# Side-chain replacements in an antibody Fv against an Arenimonas HMA domain

The target is an HMA domain-containing protein from Arenimonas.

Target sequence: MEYEVNIAGVAADLGAINEALCAADPAAVADLDPFSPVLRVSAAVTTGELLGLLHETGCEVAPHAVRTRPSTCCGGCGG

Starting Fv, numbered sequentially along each chain: VH: EVQLVQSGAEVKKPGSSVKVSCKASGGTLSGHIVSWVRQAPGQGLEWMGGIYPSRDETNYAQKFQGRVTITADESTSTAYMELSSLRSEDTAVYYCARISVGELFVTDSWGQGTLVTVSS VL: NFMLTQPHSVSESPGKTVTISCTRSSGNIGDDWNYWYQQRPGSAPTTVIYRNSNRFSGVPDRFSGSIDSSSNSASLTISGLKTEDEADYYCQSNDISTRGEVFGGGTKLTVL

Predicted complex (target, then binder):
């Protein structure tokens, strides 16, 4: 799953977030968009699990701050 | 403490190009944006673009798209802004600023500014 | 895309309080972080406020930043005005939609 998390107005510790995500999914990665307050997350977790992991690290975003994106380019997506 | 040291003032003819350097002394560009902002005489601050050297990602203001090129060399901790097809209205002081991405976009240093004068 | 509008100038007497407004034309002021910079004549800008309300290192606590959703604006408030506060002040927002920076037009503060 690919997520975009708006972190404007909250604390975020990227090191702690990546550690928590890797404990749940060893292939997970989170990084800030270099030009906006958007955290980009690639991880095999549900939205609820993501919120829980973020909150454990002190990144207390509301559910509406999280958007899901399709994890792949859908240019040939067959039904 | 990081200091951003910019190259010296330049006088250019219309139609030429200018390349301004911005060196981070006492620090690094790793994990930071270098943003470029200009100020024409008696005018406000105008964003031109920025670079995140760690991923070689750039973003340019629409007004300068096609005329501005921003690059960086992490090994020398130096960013560059090149503006082409210069006109008299490009006369301005050009500033670089360093933005810490890991501290959630804190502008922690400004360069001293580089005056570029475009005259015939 | 949005614009940030500041008053062209403000003035106030030493010891008093001034508030400089920064009104966002579209979208919500809270959707992006907001910043304030001070520029004294002949000098480079310096960071005063980052992420809406945090004072940069070395900035006196008489400087404060805030946002207001109802007026869609950011504000810089300077209490106990001193003559050295005389400068131009710029607000700036990140613009999440363009991934760029947007500056206000600047406010000249005169301390009389």
């Amino acid at each position: 799953m690919e997520y975009e998390v708006n972190i404007a107005g909250v604390a975020a510790d990227l090191g702690a977030i990546n550690e928590a995500l890797c404990a749940a999914d060893p292939a997970a990665v989170a990084d800030l968009d270099p030009f906006s307050p958007v955290l980009r997350v690639s991880a095999a977790v549900t939205t609820g699990e993501l919120l829980g992991l973020l909150h454990e690290t002190g990144c207390e975003v509301a559910p509406h701050a999280v958007r899901t994106r399709p994890s792949t380019c859908c240019g040939g997506c067959g039904g | 403490e990081v200091q951003l040291v910019q190259s010296g003032a330049e006088v250019k003819k219309p139609g030429s190009s200018v390349k301004v350097s911005c060196k981070a002394s006492g620090g690094t560009l790793s994990g930071h944006i270098v943003s470029w902002v200009r100020q024409a005489p008696g005018q406000g601050l105008e964003w031109m673009g920025g670079i995140y050297p760690s991923r070689d990602e750039t973003n340019y203001a629409q007004k300068f798209q096609g005329r501005v090129t921003i690059t960086a060399d992490e090994s020398t901790s130096t960013a560059y802004m090149e503006l082409s097809s210069l006109r008299s209205e490009d006369t301005a002081v050009y500033y670089c600023a360093r933005i810490s991405v890991g501290e959630l976009f804190v502008t922690d240093s400004w360069g001293q500014g580089t005056l570029v004068t475009v005259s015939s | 895309n949005f614009m940030l509008t500041q008053p062209h100038s403000v003035s106030e007497s030493p010891g008093k309080t001034v508030t400089i407004s920064c009104t966002r034309s579209s979208g919500n002021i809270g959707d992006d972080w907001n910043y304030w910079y001070q520029q004294r004549p002949g000098s480079a800008p310096t960071t005063v406020i980052y992420r809406n309300s945090n004072r940069f290192s070395g900035v006196p606590d008489r400087f404060s930043g805030s946002i207001d959703s109802s007026s869609n604006s950011a504000s810089l408030t300077i209490s106990g005005l001193k003559t050295e506060d005389e400068a131009d002040y710029y607000c700036q927002s990140n613009d999440i939609s363009t991934r760029g920076e947007v500056f206000g037009g600047g406010t000249k503060l005169t301390v009389l």

The structures and binding changes below are computed for each variant, not measured.

## 1. Light-chain Arg99Glu

Light-chain Arg99 in CDR-L3 forms a salt bridge with target Asp33 and lies against target Phe35, although it also sits near the positive charge of target Arg40. Reversing its charge is predicted to be severely damaging, so the starting design remains the parent.

The mutant cannot be placed reliably on the target, which leaves no new contacts to inspect. The likely cause is that an attraction to target Asp33 becomes a repulsion between carboxylates.

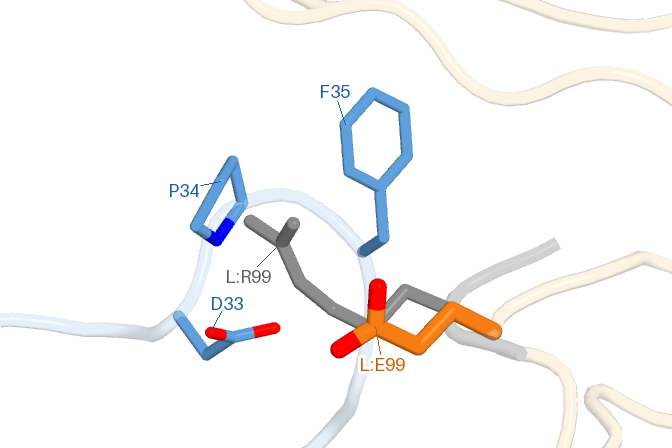
Light-chain Arg99Glu, with the old side chain in gray, the new one in orange, and target Asp33, Pro34 and Phe35 in blue. Each close-up shows one of several predicted models, with close polar atoms joined by dashes; the text follows the consensus of the predictions, so the two can differ.

## 2. Heavy-chain Phe105Leu

Heavy-chain Phe105 in CDR-H3 rests against target Leu32, Pro34, Phe35 and Ser36. The predicted effect of leucine is strongly positive, and this mutant becomes the parent.

Leucine keeps all those partners except Phe35, which heavy-chain Ile33 also stops touching. Meanwhile, light-chain Trp33 gains contact with target Leu32 and a hydrogen bond to the backbone of target Ala8. Removing the bulky ring may let neighboring parts of the antibody settle closer.

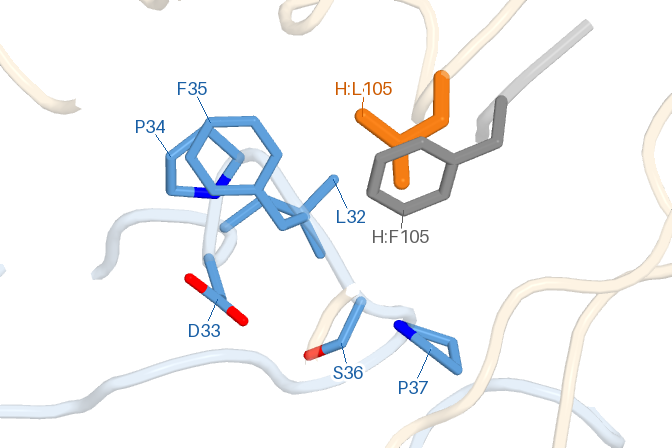
Heavy-chain Phe105Leu beside the target segment from Leu32 to Pro37.

## 3. Heavy-chain Glu57Ala

Heavy-chain Glu57 in CDR-H2 touches target Pro34 and lies near the similarly charged target Asp33. Trimming it to alanine is predicted to be harmful, and the parent is kept.

Alanine contacts target Phe35 instead, while heavy-chain Leu104 loses target Leu14 and heavy-chain Leu105 loses target Pro34. Glutamate's reach and charge apparently contribute more than the nearby repulsion costs.

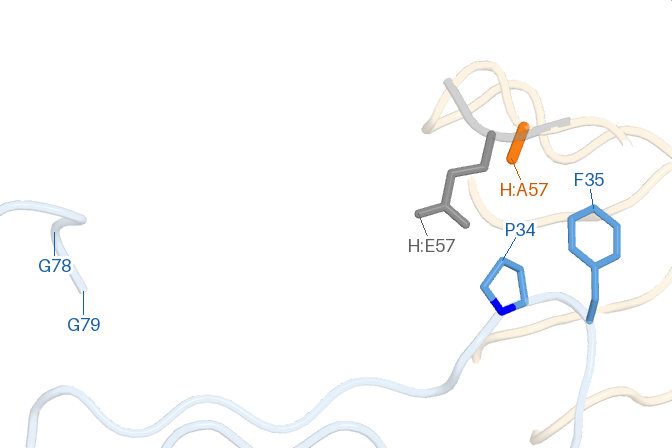
Heavy-chain Glu57Ala with target Pro34, Phe35, Gly78 and Gly79.

## 4. Light-chain Trp33Leu

Light-chain Trp33 in CDR-L1 spans target Ile7, Ala8, Leu32 and Pro37 and hydrogen-bonds to the Ala8 backbone. Leucine has a negative predicted effect and is not carried forward.

Of those partners, it reaches only Ala8 and Pro37, without the hydrogen bond. Heavy-chain contacts also shift toward target Phe35 and Pro37, with losses at Leu14, Leu32 and Pro34. Leucine probably offers too little surface, and its side chain has no hydrogen-bond donor.

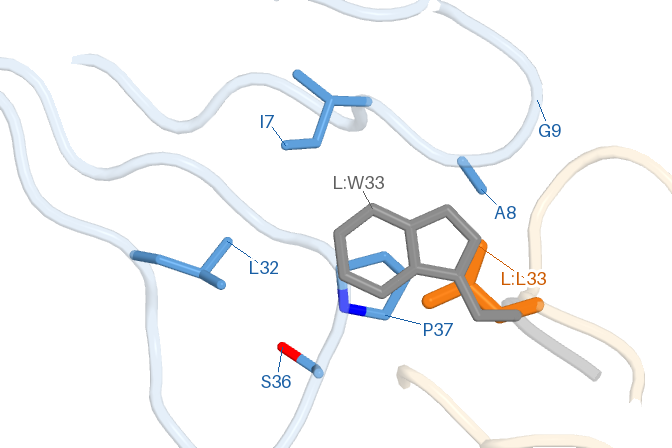
Light-chain Trp33Leu among target Ile7, Ala8, Leu32 and Pro37.

## 5. Heavy-chain Gly50Tyr

Heavy-chain Gly50 in CDR-H2 only grazes target Phe35. Installing tyrosine is predicted to be very harmful, so glycine stays.

No dependable model of the complex emerges. A plausible explanation is crowding: a glycine with little target contact does not necessarily have room beside it for an aromatic ring.

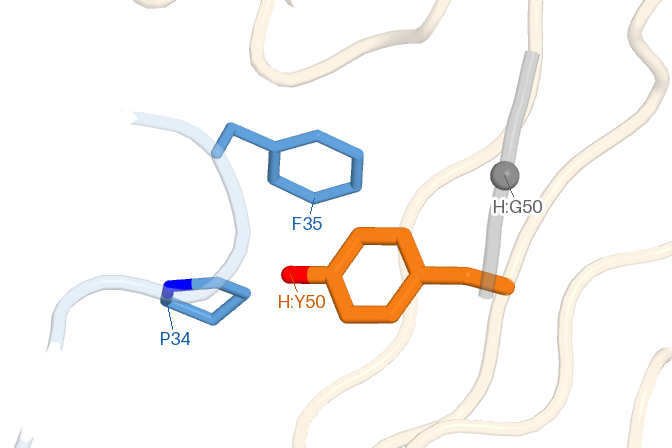
Heavy-chain Gly50Tyr near target Pro34 and Phe35.

## 6. Light-chain Trp33Phe

This replacement puts a smaller aromatic ring at light-chain Trp33, whose indole covers target Ile7, Ala8, Leu32 and Pro37 and bonds to the Ala8 backbone. It is predicted to be damaging, and the parent stands.

Phenylalanine retains target Ile7, Ala8 and Pro37, and heavy-chain Leu104 picks up target Ile7. Like leucine, however, phenylalanine misses both target Leu32 and the hydrogen bond, suggesting that the indole's reach, its NH group or both matter.

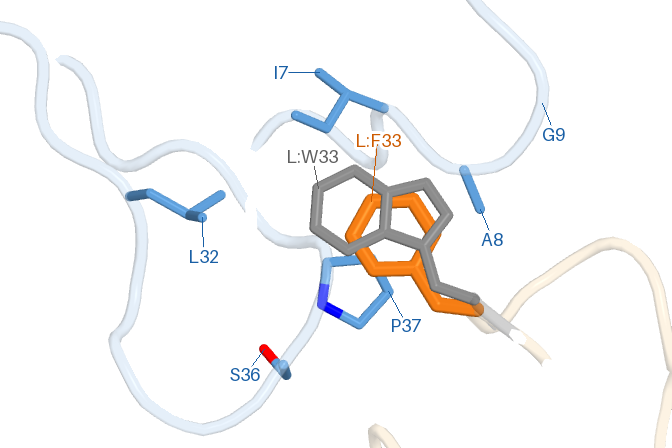
Light-chain Trp33Phe among target Ile7, Ala8, Leu32 and Pro37.

## 7. Heavy-chain Arg55Tyr

Heavy-chain Arg55 in CDR-H2 makes a salt bridge with Asp31 on a target strand. Tyrosine is predicted to be tolerated, with no clear gain, so the parent keeps arginine.

Tyrosine hydrogen-bonds to the same aspartate and leans on target Pro34, while heavy-chain Ile33 and Glu57 gain contact with target Phe35. The hydrogen bond and extra packing may together make up for the lost charge pair.

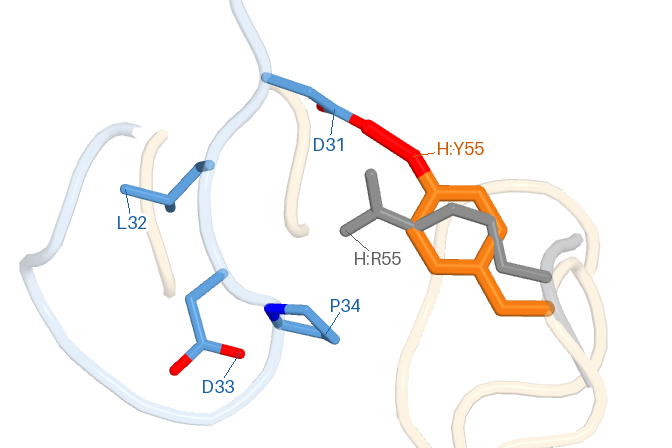
Heavy-chain Arg55Tyr alongside target Asp31, Leu32, Asp33 and Pro34.

## 8. Heavy-chain Tyr52Ile

Heavy-chain Tyr52 in CDR-H2 sits against target Pro34. The predicted effect of isoleucine is strongly negative, and tyrosine is retained.

Isoleucine touches both target Pro34 and Phe35. Heavy-chain Glu57 trades its proximity to target Asp33 for contact with Phe35, and heavy-chain Leu104 loses target Leu14. These changes do not readily explain so large a drop. Aromatic faces pair well with proline rings, and a branched aliphatic group may be a poor substitute.

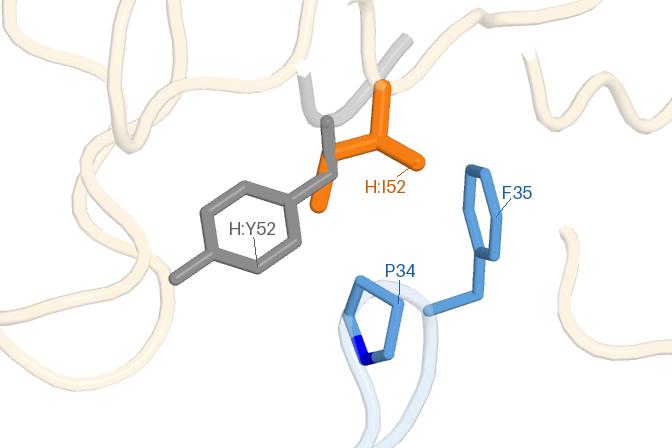
Heavy-chain Tyr52Ile next to target Pro34 and Phe35.

## 9. Light-chain Arg99Thr

Here a short, neutral side chain replaces light-chain Arg99, which pairs with target Asp33, touches target Phe35 and lies near target Arg40. The replacement is predicted to be highly damaging and is dropped.

Threonine still touches target Phe35 but cannot form the salt bridge. That bridge appears to be worth much more than any relief from repulsion by target Arg40.

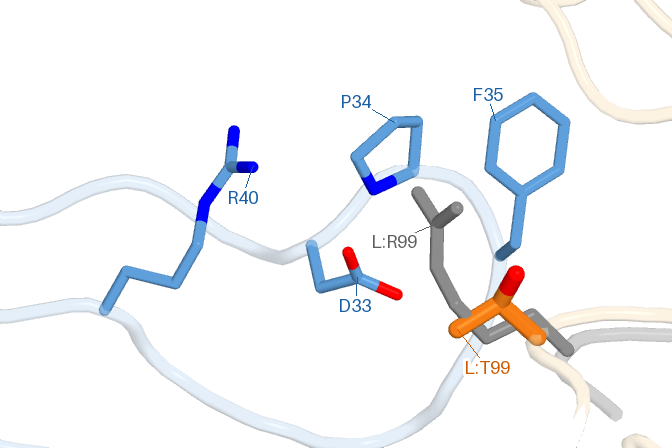
Light-chain Arg99Thr with target Asp33, Pro34, Phe35 and Arg40.

## 10. Heavy-chain Leu104Gln

Heavy-chain Leu104 in CDR-H3 contacts Ala12 in a target loop and Leu14 in a target helix. Glutamine is predicted to be harmless but no real improvement, leaving the parent unchanged.

It hydrogen-bonds to the backbone of target Ala12 and meets target Leu32, while light-chain Asn94 gains contact with target Pro37. The new interactions seem to balance the lost hydrophobic packing.

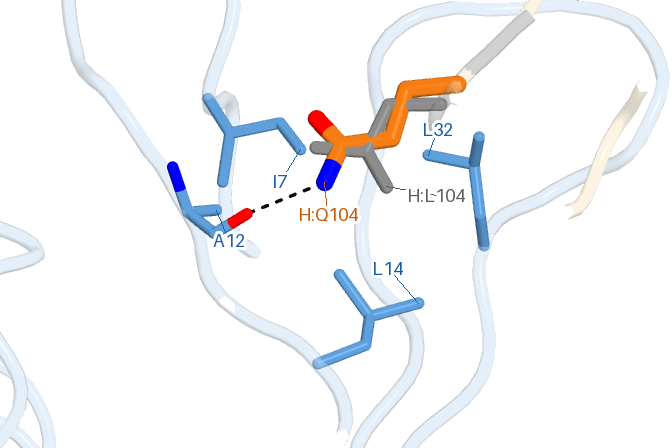
Heavy-chain Leu104Gln amid target Ile7, Ala12, Leu14 and Leu32.

## 11. Light-chain Asn94Gln

Light-chain Asn94 in CDR-L3 makes only glancing contact with target Phe35 and Pro37. Lengthening it to glutamine has an essentially neutral predicted effect, so asparagine stays.

Glutamine reaches target Phe35, lying against it and hydrogen-bonding to its backbone. The cost of ordering and desolvating a longer polar side chain may cancel that benefit.

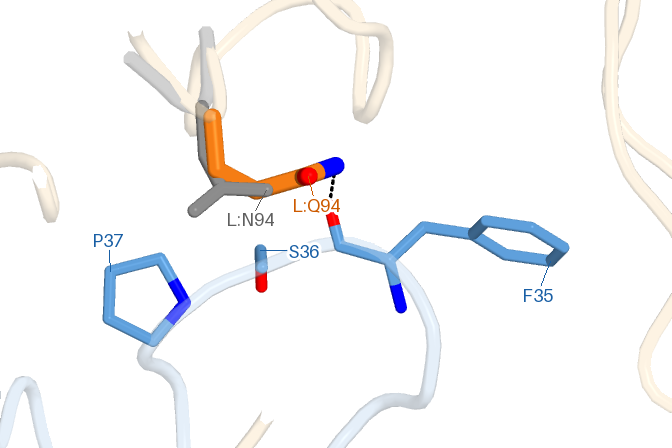
Light-chain Asn94Gln beside target Phe35, Ser36 and Pro37.

## 12. Heavy-chain Leu105Val

Heavy-chain Leu105, inherited from mutant 2, nestles against target Leu32, Pro34 and Ser36. Shortening it to valine is predicted to be severely harmful, and leucine remains.

Valine makes no consistent target contact. Heavy-chain Val101 and Leu104 lose target Leu32 and Leu14, respectively, although heavy-chain Ile33 and Tyr52 gain target Phe35. The site seems selective for size and shape, with phenylalanine too bulky and valine too short.

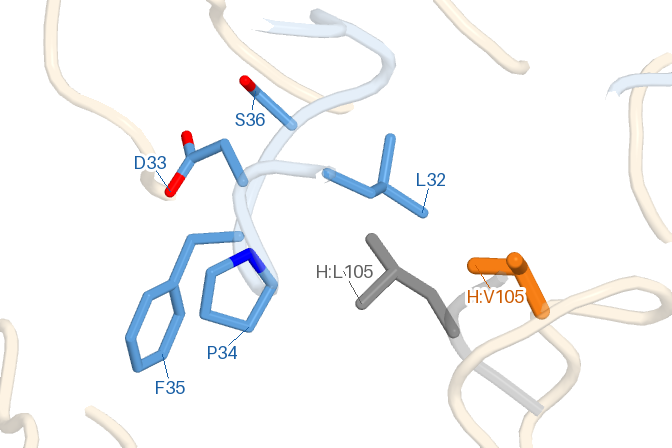
Heavy-chain Leu105Val with the target segment from Leu32 to Ser36.

## 13. Heavy-chain Ile51Gln

Heavy-chain Ile51 in CDR-H2 just brushes target Phe35. Glutamine is predicted to be advantageous, and this mutant, which also carries heavy-chain Phe105Leu, becomes the parent.

The new residue has equally marginal contact with target Phe35, so the contacts do not explain the gain. An indirect effect on how CDR-H2 sits is possible.

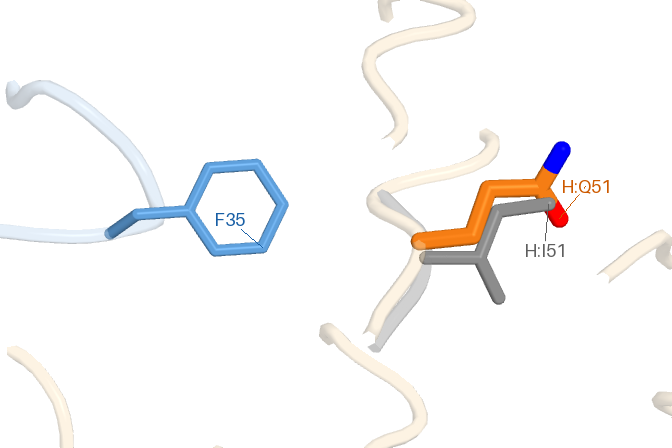
Heavy-chain Ile51Gln near target Phe35.

## 14. Heavy-chain Glu57Lys

In the current parent, heavy-chain Glu57 forms a salt bridge with target Arg40, while still touching target Pro34 and lying near target Asp33. With lysine, the predicted effect is sharply negative, so glutamate is kept.

The mutant has no well-defined bound arrangement. Lysine could in principle pair with target Asp33, but it probably brings too much positive charge near target Arg40. Together with the alanine result, this suggests that an acid suits the position.

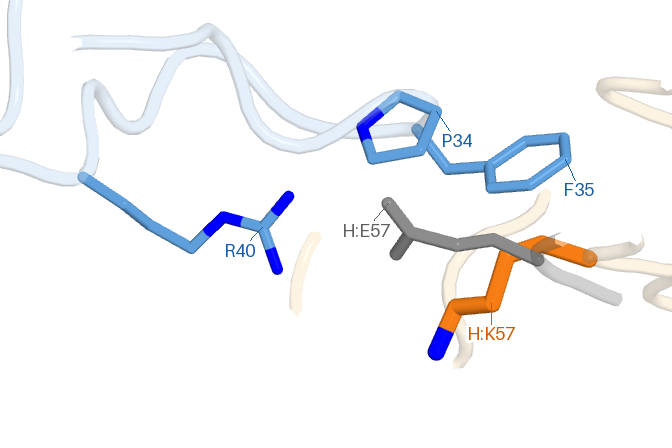
Heavy-chain Glu57Lys with target Pro34, Phe35 and Arg40.

## 15. Light-chain Arg99Trp

Tryptophan offers a broad aromatic surface in place of light-chain Arg99, which lies on target Phe35 and bridges to target Asp33. It is predicted to be very damaging, and the parent stands.

The modelled complex is too uncertain for its contacts to be read. Acidic, small polar and aromatic replacements all fare badly here, pointing to the missing salt bridge as the likely common cause.

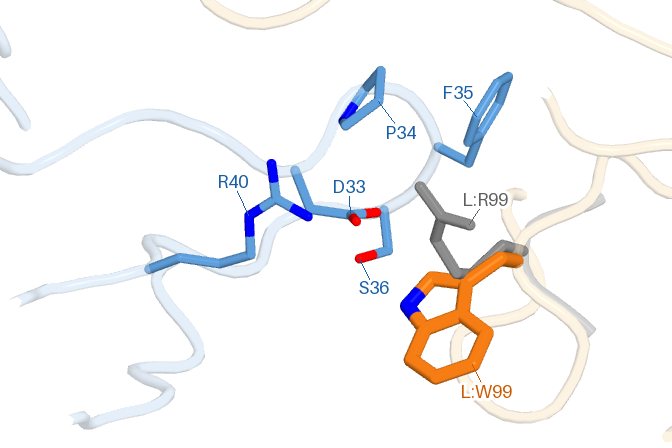
Light-chain Arg99Trp beside target Asp33 through Ser36 and Arg40.

## 16. Light-chain Asp31Asn

Light-chain Asp31 in CDR-L1 uses its backbone to hydrogen-bond with target Asn6. Asparagine is predicted to be tolerated, making little difference, and is not adopted.

The same hydrogen bond persists. Because it comes from the antibody's main chain, it presumably depends little on the side chain's charge.

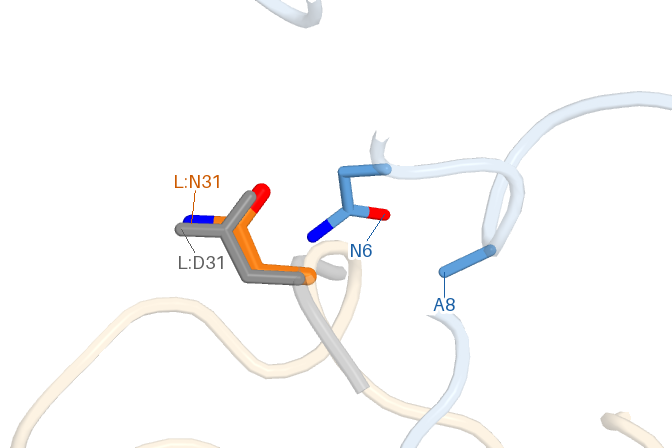
Light-chain Asp31Asn next to target Asn6 and Ala8.

## 17. Heavy-chain Ile33Val

Heavy-chain Ile33 in CDR-H1 contacts target Pro34. Valine, one carbon smaller, is predicted to be helpful, and this mutant becomes the parent.

Valine touches both target Pro34 and Phe35, and heavy-chain Val101 now reaches target Pro34 too. Slightly less bulk may let the target loop seat more snugly between the heavy-chain loops.

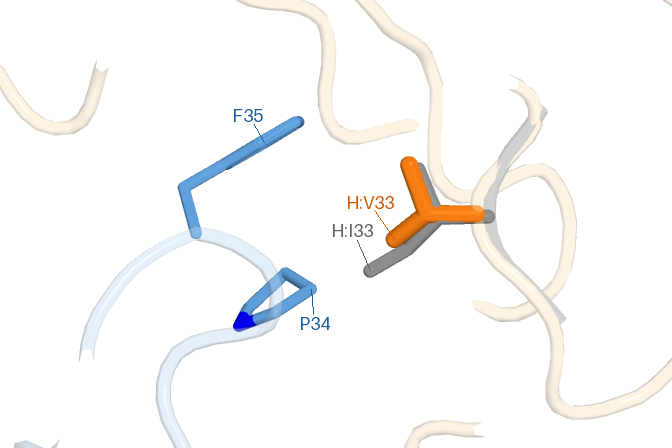
Heavy-chain Ile33Val alongside target Pro34 and Phe35.

## 18. Heavy-chain Ile99Val

Heavy-chain Ile99 in CDR-H3 has no persistent contact with the target. The predicted effect of valine is negligible, so the parent is retained.

Valine does not engage the target either, and such a conservative replacement probably leaves the loop's shape intact.

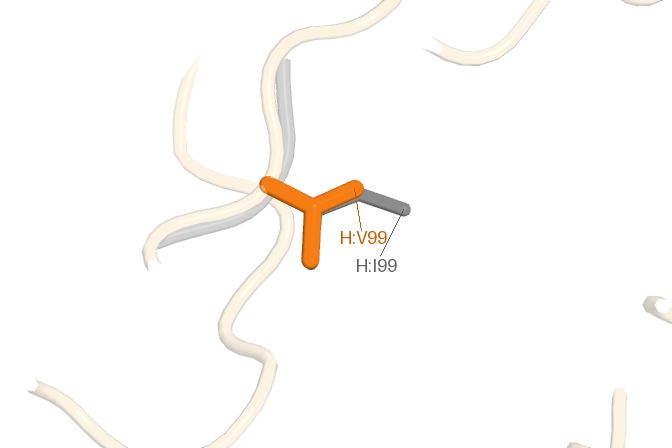
Heavy-chain Ile99Val, with no target residue close enough to draw.

## The resulting design

The best design overall is mutant 17, carrying heavy-chain Ile33Val + Ile51Gln + Phe105Leu with an unchanged light chain. It is predicted to bind far better than the starting design, and its interface is modelled with confidence.

Final sequence: VH: EVQLVQSGAEVKKPGSSVKVSCKASGGTLSGHVVSWVRQAPGQGLEWMGGQYPSRDETNYAQKFQGRVTITADESTSTAYMELSSLRSEDTAVYYCARISVGELLVTDSWGQGTLVTVSS VL: NFMLTQPHSVSESPGKTVTISCTRSSGNIGDDWNYWYQQRPGSAPTTVIYRNSNRFSGVPDRFSGSIDSSSNSASLTISGLKTEDEADYYCQSNDISTRGEVFGGGTKLTVL

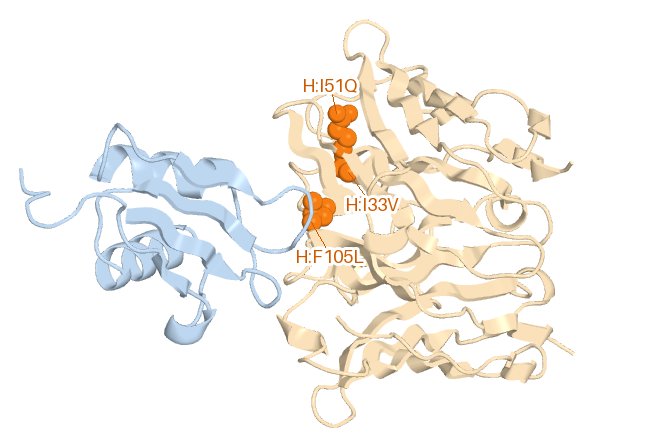
The whole final complex, with the target in pale blue, the antibody in pale orange and side chains that differ from the start as orange spheres.

## What this target wants from a binder

The predictions favor a close fit around the target segment from Leu32 to Pro37. On the heavy chain, that means leucine at 105, a compact valine at 33 and tyrosine at 52 against target Pro34, with Val101 and Asn59 adding contacts. On the light chain, they favor tryptophan at 33, which links that segment to the target's Ile7 and Ala8 through packing and a hydrogen bond.

The favored charge pairs are light-chain Arg99 with target Asp33 and heavy-chain Glu57 with target Arg40, even though each has a like charge nearby. Glutamine is favored at heavy-chain 51 for reasons that remain unclear. Heavy-chain 55, 99 and 104 and light-chain 31 and 94 each tolerate the one alternative tried, and a new hydrogen bond does not by itself ensure a predicted gain.

The predictions argue against removing or reversing the charge at light-chain 99 or heavy-chain 57, shrinking light-chain Trp33 or giving up the ring of heavy-chain Tyr52. They also disfavor a bulky residue at heavy-chain Gly50, and going either larger or smaller than leucine at heavy-chain 105.